Student: The target is glycine cleavage system H protein from the Terrabacteria group: MTEIPDDVLCTSDHLWIRHGNGDRVRLGVTSALLDQFGPVESLSLPDDGEDVVSGDCCGDVEFSARTWEIISPVAGEVVAVNPAADADQVEADPWGDGWLFDVRLSGPEELDELLDPDEYLASVGEVPLK

The starting minibinder has 70 residues: HLQVERARRALEIMLEYIRKNPGEKIPKKLRIYINMLMNFIENPDAYSEEQRKLIVSVGEKEAAKLLAAQ

Predicted starting complex, target first:
């Protein structure tokens, strides 16, 4: 849980966000989500061109024991969906090639509520250390 | 307990910020920090030393940001 890339922001819902070119960001799930719920079985992602609203469900991750809703942390338009995204890719490289989709932000303020790696670890780290 | 005192001071700064800014929407991350600090203060022994240091450090950093923004 302590090995988080230094170029991401996170949410308390275990999403990461990486800033790309201009107003574009990339989203994926943290390794902590995978550690908590186990193997991914399937994904349901938004469509290219779809709008996402901060705080709304835009997809889900199906684990063996439960469905985990993807609640968008930002408002904007989906501009890419990882064509290789599937259960195996997410598990193999959740911080990298297992990315889910890209969003063109409605504005730069959409990132204001996100947590840096230390803030994420501190705020969700009530989980016992291994 | 020095870590608890530091956490309580950071919490007081965050709560005072809210009190001095009535009518403003409370940022989601500020609520997260307040809950983090309150949970730590209530039972510091439930956390490892590594986690306690991180909580206090983040709490103080964020409180300092609030003071600088005023």
């Amino acid at each position: 849980m302590t090995e988080i890339p230094d170029d991401v922001l996170c949410t308390s819902d275990h999403l990461w966000i990486r800033h790309g070119n201009g107003d574009r960001v990339r989203l994926g799930v943290t390794s902590a989500l995978l550690d908590q719920f186990g193997p991914v079985e399937s994904l349901s992602l938004p469509d290219d061109g779809e709008d996402v609203v901060s705080g709304d469900c835009c997809g889900d991750v199906e684990f063996s024991a439960r469905t985990w809703e993807i609640i968008s942390p930002v408002a904007g338009e989906v501009v890419a969906v990882n064509p290789a995204a599937d259960a195996d890719q997410v598990e193999a490289d959740p911080w990298g090639d297992g990315w889910l989709f890209d969003v063109r932000l409605s504005g730069p303020e959409e990132l204001d509520e996100l947590l840096d790696p230390d803030e994420y670890l501190a705020s969700v780290g009530e989980v016992p250390l291994k | 307990h020095l870590q608890v005192e530091r956490a309580r001071r950071a919490l007081e700064i965050m709560l005072e910020y809210i009190r001095k800014n009535p009518g403003e929407k409370i940022p989601k991350k500020l609520r997260i920090y307040i809950n983090m600090l309150m949970n730590f203060i209530e039972n510091p022994d439930a956390y490892s030393e590594e986690q306690r240091k991180l909580i206090v450090s983040v709490g103080e950093k964020e409180a300092a940001k609030l003071l600088a923004a005023q």

Where do they meet?

Tutor: Mostly along the target's acidic stretch from Glu113 to Ser123. From binder helix 2, Lys28 and Lys29 form backbone hydrogen bonds to target Glu113, Lys29 and Tyr33 engage Glu119, and Met36 rests on Ala122 and Ser123. From helix 3, Gln51 hydrogen-bonds to the target backbone, Leu54, Ile55 and Val58 surround Ala122, and Lys61 pairs with Asp116. All structures and outcomes here are model predictions, untested by experiment.

Student: Up, down or flat: how does Lys28Tyr/Lys29Phe/Asn39Arg affect binding?

Tutor: Sharply down, as predicted, with no reliable bound arrangement. Binder Asn39 has no steady contact to lose, but phenylalanine cannot reproduce Lys29's salt bridge to target Glu119. That may contribute, though the three substitutions are not separated.

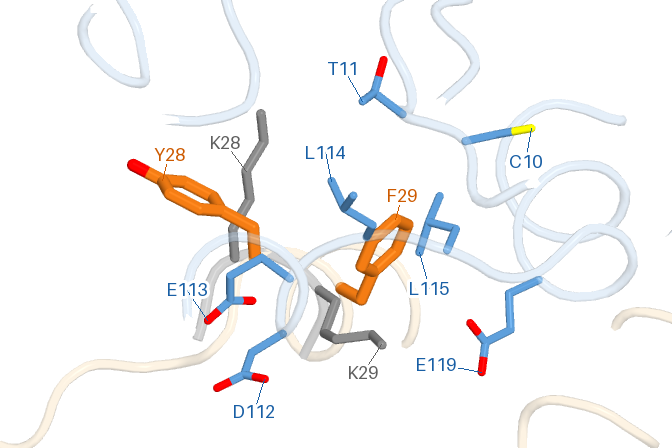
Lys29Phe and Lys28Tyr are overlaid on the earlier pose, old side chains gray and new ones orange, with target residues including Glu113, Leu115 and Glu119 in blue. Each close-up shows one of several predicted models, with close polar atoms joined by dashes; the text follows the consensus of the predictions, so the two can differ.

Student: Does Glu50Gly/Glu62Ile reduce the binder's affinity?

Tutor: No, it raises predicted affinity and becomes the incumbent, the design we build on. Both positions lie in helix 3, and 50 makes no steady contact either way. Glu62 holds a negative charge near target Glu119, whereas Ile62 packs against it. Relieving repulsion plausibly helps, although binder Lys29 loses its salt bridge.

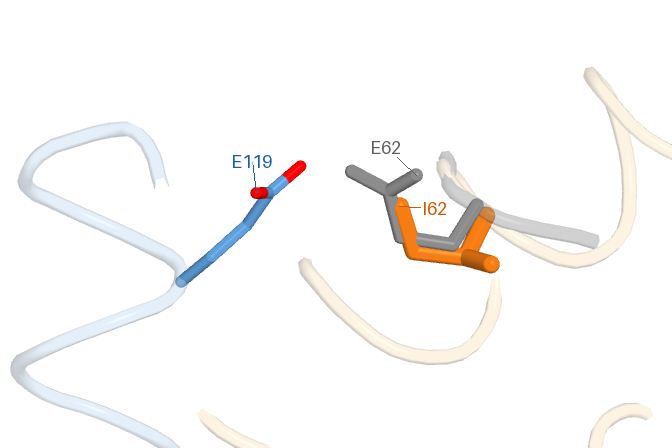
Glu62Ile is shown beside target Glu119.

Student: How does Ile32Arg/Gln51Ser/Lys61His compare with the incumbent?

Tutor: It probably underperforms badly, and its placement is uncertain. In the incumbent, Ile32 and Gln51 only graze the target, while Lys61 bridges target Asp116 and Glu119. Histidine, shorter and mostly neutral, seems a poor replacement, but the other substitutions may share the blame.

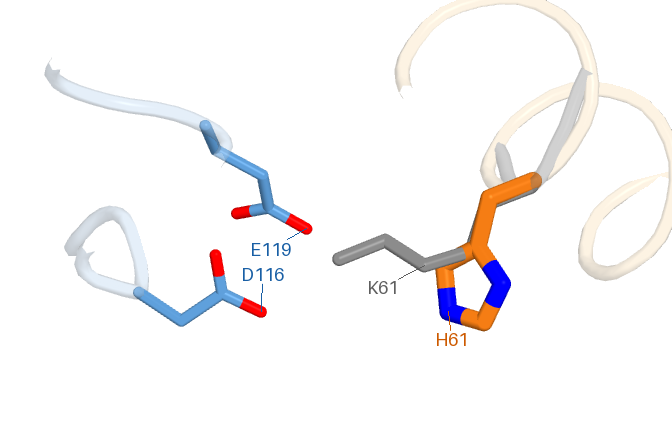
Lys61His is overlaid on the earlier pose near target Asp116 and Glu119.

Student: Tell me whether Lys61Arg alone gains or loses affinity.

Tutor: It loses a great deal of predicted affinity. Arginine keeps both salt bridges but gives up lysine's packing against target Glu119, and binder Met36 comes away from target Ser123. These modest changes hardly explain so large a drop.

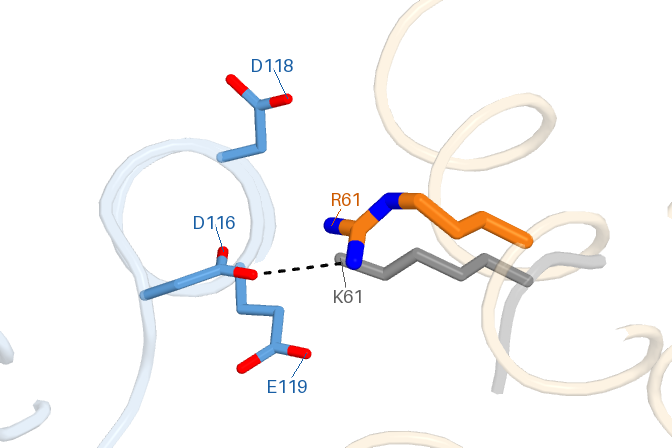
Lys61Arg appears with target Asp116, Asp118 and Glu119.

Student: Is binding up, down or flat with Pro27Ile/Gln51Met/Ile55Val?

Tutor: Far down in the model, which finds no convincing complex. The binder loses a rigid loop proline near target Glu113, the amide at 51, and some of the bulk that Ile55 sets against target Ala122. Any of these could matter.

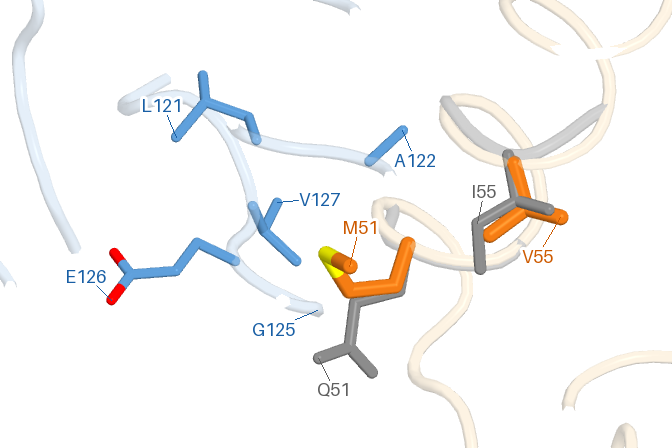
Gln51Met and Ile55Val are superimposed on the earlier pose near target Leu121, Ala122 and Gly125.

Student: Does Gly50Glu reduce affinity?

Tutor: No, computed affinity rises, giving a new incumbent that differs from the start only by Glu62Ile. Neither residue at 50 steadily contacts the target, though binder Tyr47 now meets target Pro128. Glutamate favors helices more than glycine does, so it may stabilize helix 3.

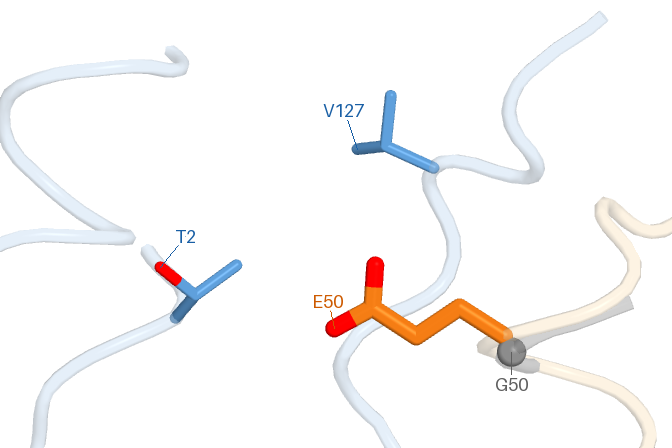
Gly50Glu is shown with target Thr2 and Val127.

Student: Evaluate Gln51Arg/Lys61Arg/Ile62Glu against the incumbent.

Tutor: It probably falls far short. Binder position 51 shifts its hydrogen bonds from the backbone of target Leu121 and Ala122 to that of Ala122 and Ser123. Arg61 lacks lysine's bridge to target Asp118, and Glu62 again faces Glu119. Renewed repulsion is one likely cost, even though binder Lys29 regains its salt bridge.

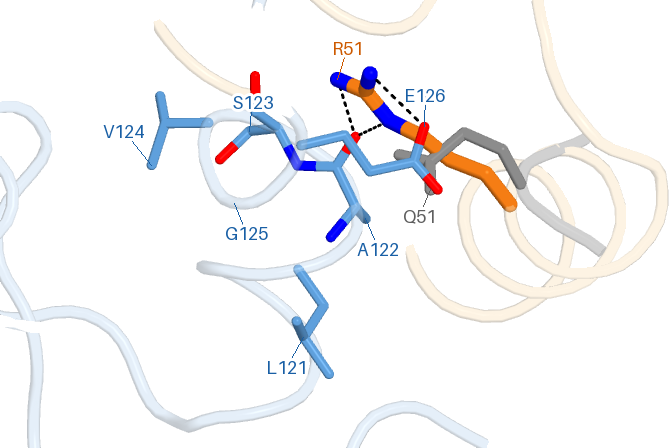
Gln51Arg appears beside target Leu121, Ala122 and Ser123.

Student: Does Tyr33Phe/Lys61Arg/Ile62Asn gain or lose affinity?

Tutor: It gains predicted affinity, and all three substitutions carry forward. Phe33 still lies against target Leu115 and Glu119, without tyrosine's hydrogen bond to Glu119. Asn62 now donates one to that carboxylate, and binder Lys29 forms a salt bridge to it. Arg61 pairs with target Asp116 and Glu119, dropping Asp118. The combination may suit Glu119 better, but no single substitution can take the credit.

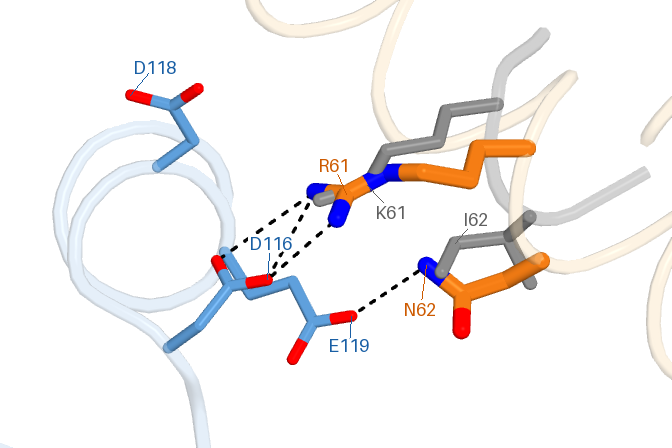
Lys61Arg and Ile62Asn are shown with target Asp116, Asp118 and Glu119.

Student: Up, down or flat for Ser48Ala/Arg61Met?

Tutor: Steeply down, by prediction, with no dependable pose. Ser48, in a binder loop, only brushes target Glu126. Methionine cannot make Arg61's salt bridges, so the lost charge is the likelier cause.

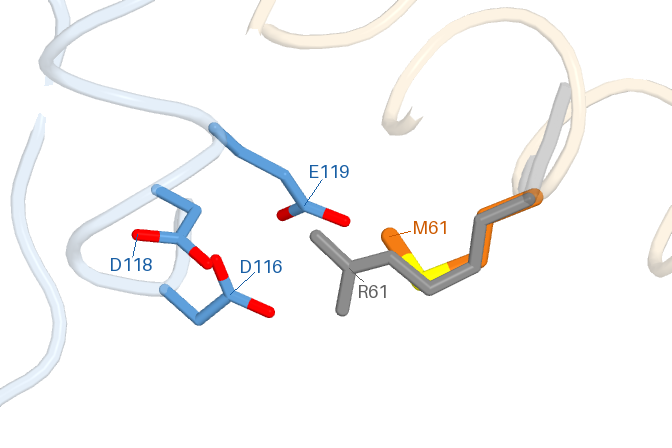
Arg61Met is overlaid on the earlier pose near target Asp116, Asp118 and Glu119.

Student: Does Lys29His/Ser48Tyr reduce affinity?

Tutor: Yes, modelled affinity drops greatly, and the binder has no clear placement. Lys29 lies along target Glu113 to Leu115, hydrogen-bonds to the Leu114 backbone and pairs with Glu119. Histidine probably lacks the reach and charge for this, and a bulky Tyr48 may add trouble.

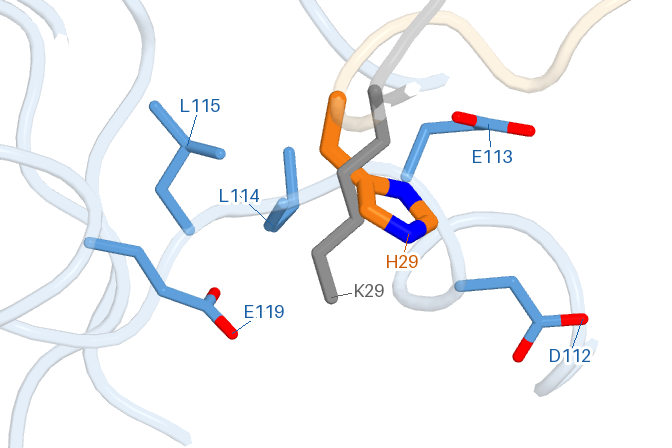
Lys29His is superimposed on the earlier pose beside target Glu113, Leu114, Leu115 and Glu119.

Student: How does Leu54Ala/Arg61Lys fare against the incumbent?

Tutor: It probably underperforms. Leu54 covers target Asp118, Leu121 and Ala122, whereas alanine scarcely reaches Ala122. Binder Gln51 also loses its hydrogen bonds, and Ile55 its packing. Lys61 keeps the salt bridges and adds one to target Asp118, so the missing leucine looks the more likely cause.

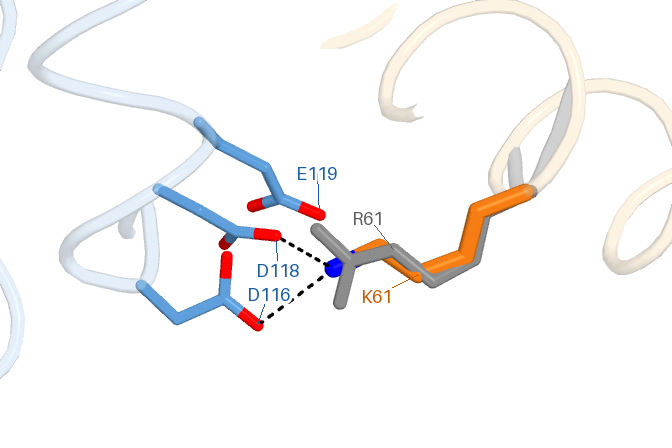
Arg61Lys appears with target Asp116, Asp118 and Glu119.

Student: Tell me whether Ile32Tyr/Ala46Met/Tyr47Thr gains or loses affinity.

Tutor: It is predicted to lose heavily. In helix 2, Tyr32 turns isoleucine's glancing contact into packing on target Ser12, Leu115 and Ser123, plus a hydrogen bond to Ser123. In the binder loop, Met46 makes no steady contact and Thr47 skims target Glu126. Binder Ile55 leaves target Ala122, but the contacts do not readily explain such a loss.

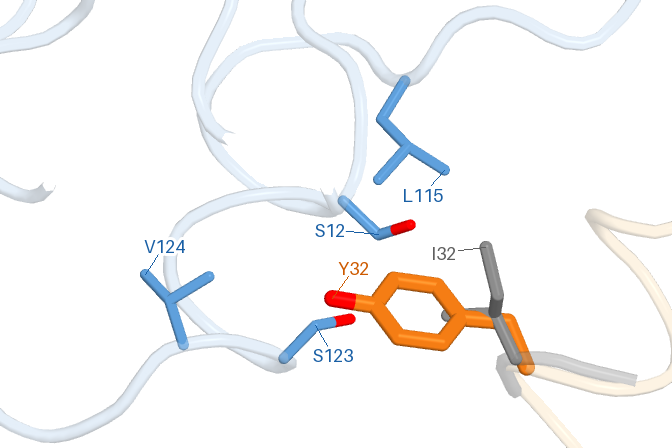
Ile32Tyr is shown among target Ser12, Leu115, Ser123 and Val124.

Student: Does Ser48Gln/Gln51Leu send binding up, down or neither?

Tutor: Far down, in the prediction, leaving no trustworthy pose. Binder Ser48 has little contact to lose, but leucine cannot replace the hydrogen bonds from Gln51 to the backbone of target Leu121 and Ala122, which may be the main cost.

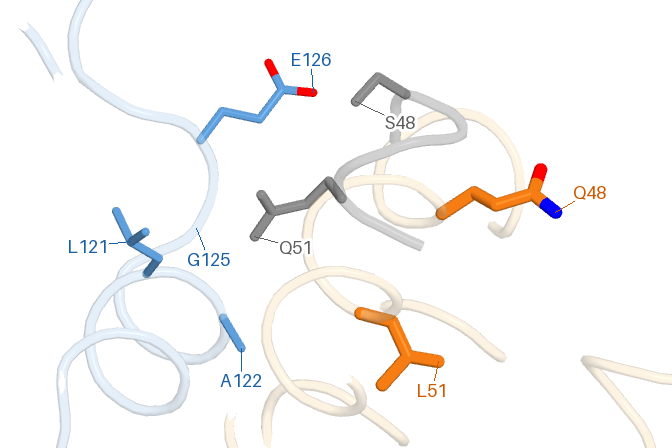
Gln51Leu and Ser48Gln are overlaid on the earlier pose near target Leu121, Ala122 and Glu126.

Student: Does Gln51Ile alone reduce affinity?

Tutor: Yes, expected affinity falls sharply, again without a credible complex. This design isolates binder position 51. Glutamine's length and amide appear to suit the target's exposed backbone, whereas isoleucine's branched side chain offers no hydrogen bond.

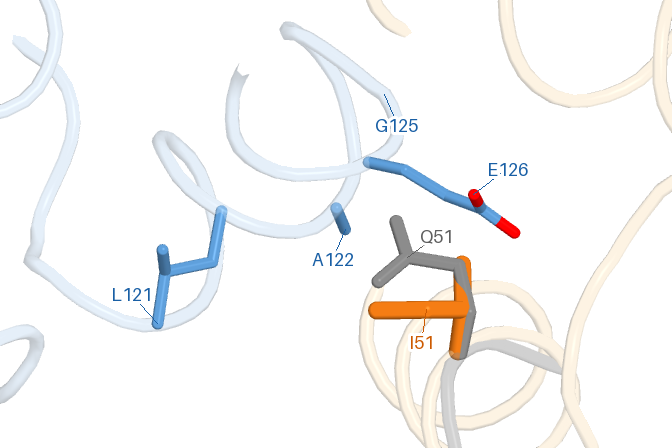
Gln51Ile is superimposed on the earlier pose beside target Leu121, Ala122 and Gly125.

Student: Evaluate Asn39Arg/Arg61Lys against the incumbent.

Tutor: It probably matches the incumbent, which stays. Unlike asparagine, Arg39 reaches from helix 2 to the backbone of target Ser123 and rests against Val127. Lys61 keeps arginine's bridges to target Asp116 and Glu119. The substitutions may each be neutral, or they may cancel.

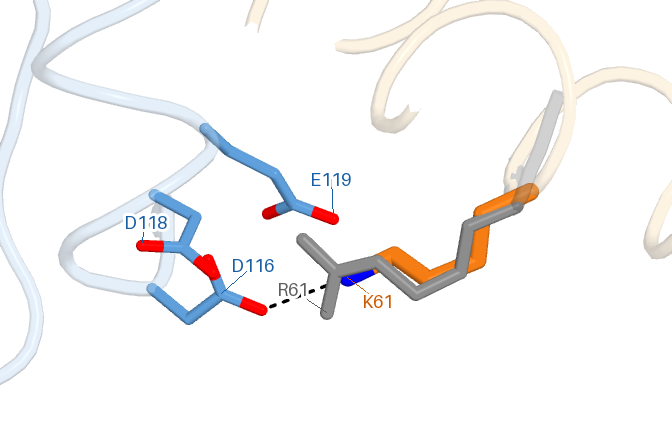
Arg61Lys is shown near target Asp116, Asp118 and Glu119.

Student: Does Phe33Glu/Ser48Thr/Leu54His gain or lose affinity?

Tutor: It loses much of its computed affinity, and no pose is convincing. Alongside the loop change at 48, Glu33 puts an acid where phenylalanine meets target Leu115 and Glu119, and His54 puts a polar ring where leucine meets Leu121 and Ala122. Both look unfavorable, though neither is isolated.

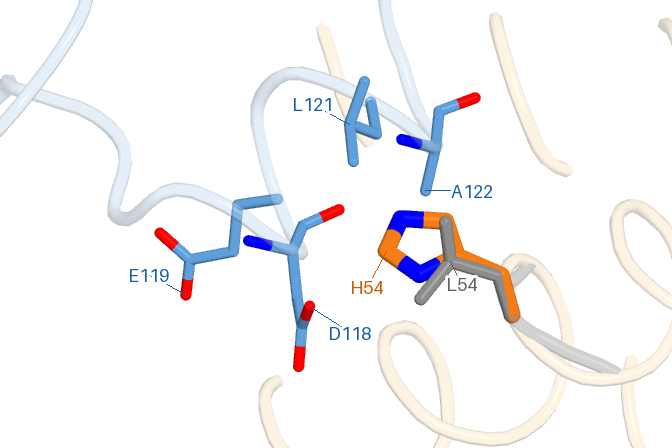
Leu54His is overlaid on the earlier pose near target Asp118, Leu121 and Ala122.

Student: Which design is best overall?

Tutor: The one carrying Tyr33Phe/Lys61Arg/Glu62Asn relative to the start. It is predicted to be far better than the starting design, with a confidently modelled interface: HLQVERARRALEIMLEYIRKNPGEKIPKKLRIFINMLMNFIENPDAYSEEQRKLIVSVGERNAAKLLAAQ

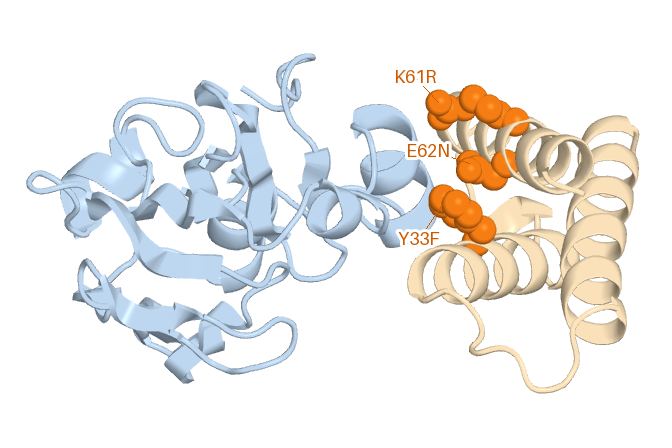
The final complex shows the target in pale blue and the binder in pale orange, with side chains that differ from the start as orange spheres.

Student: What does this target want from a binder?

Tutor: The predictions favor a nonpolar patch of Met36, Leu54, Ile55 and Val58 around target Ala122, with binder Gln51 hydrogen-bonding to the neighboring backbone. Binder Lys28 and Lys29 hold target Glu113 through backbone hydrogen bonds. Around target Glu119, the favored partners are lysine at 29, an aromatic ring at 33, a neutral residue such as asparagine at 62, and a positive charge at 61 that also reaches target Asp116. Whether lysine or arginine serves better at 61 seems to depend on its neighbors.

The predictions argue against placing acids near target Glu119 or replacing binder Gln51. Less directly, through combined substitutions, they also disfavor shrinking Leu54 or removing the charge at 29 or 61. Designs that add contacts at 32 or 39 bring no predicted gain, so keeping the central contacts appears to matter more than extending the interface.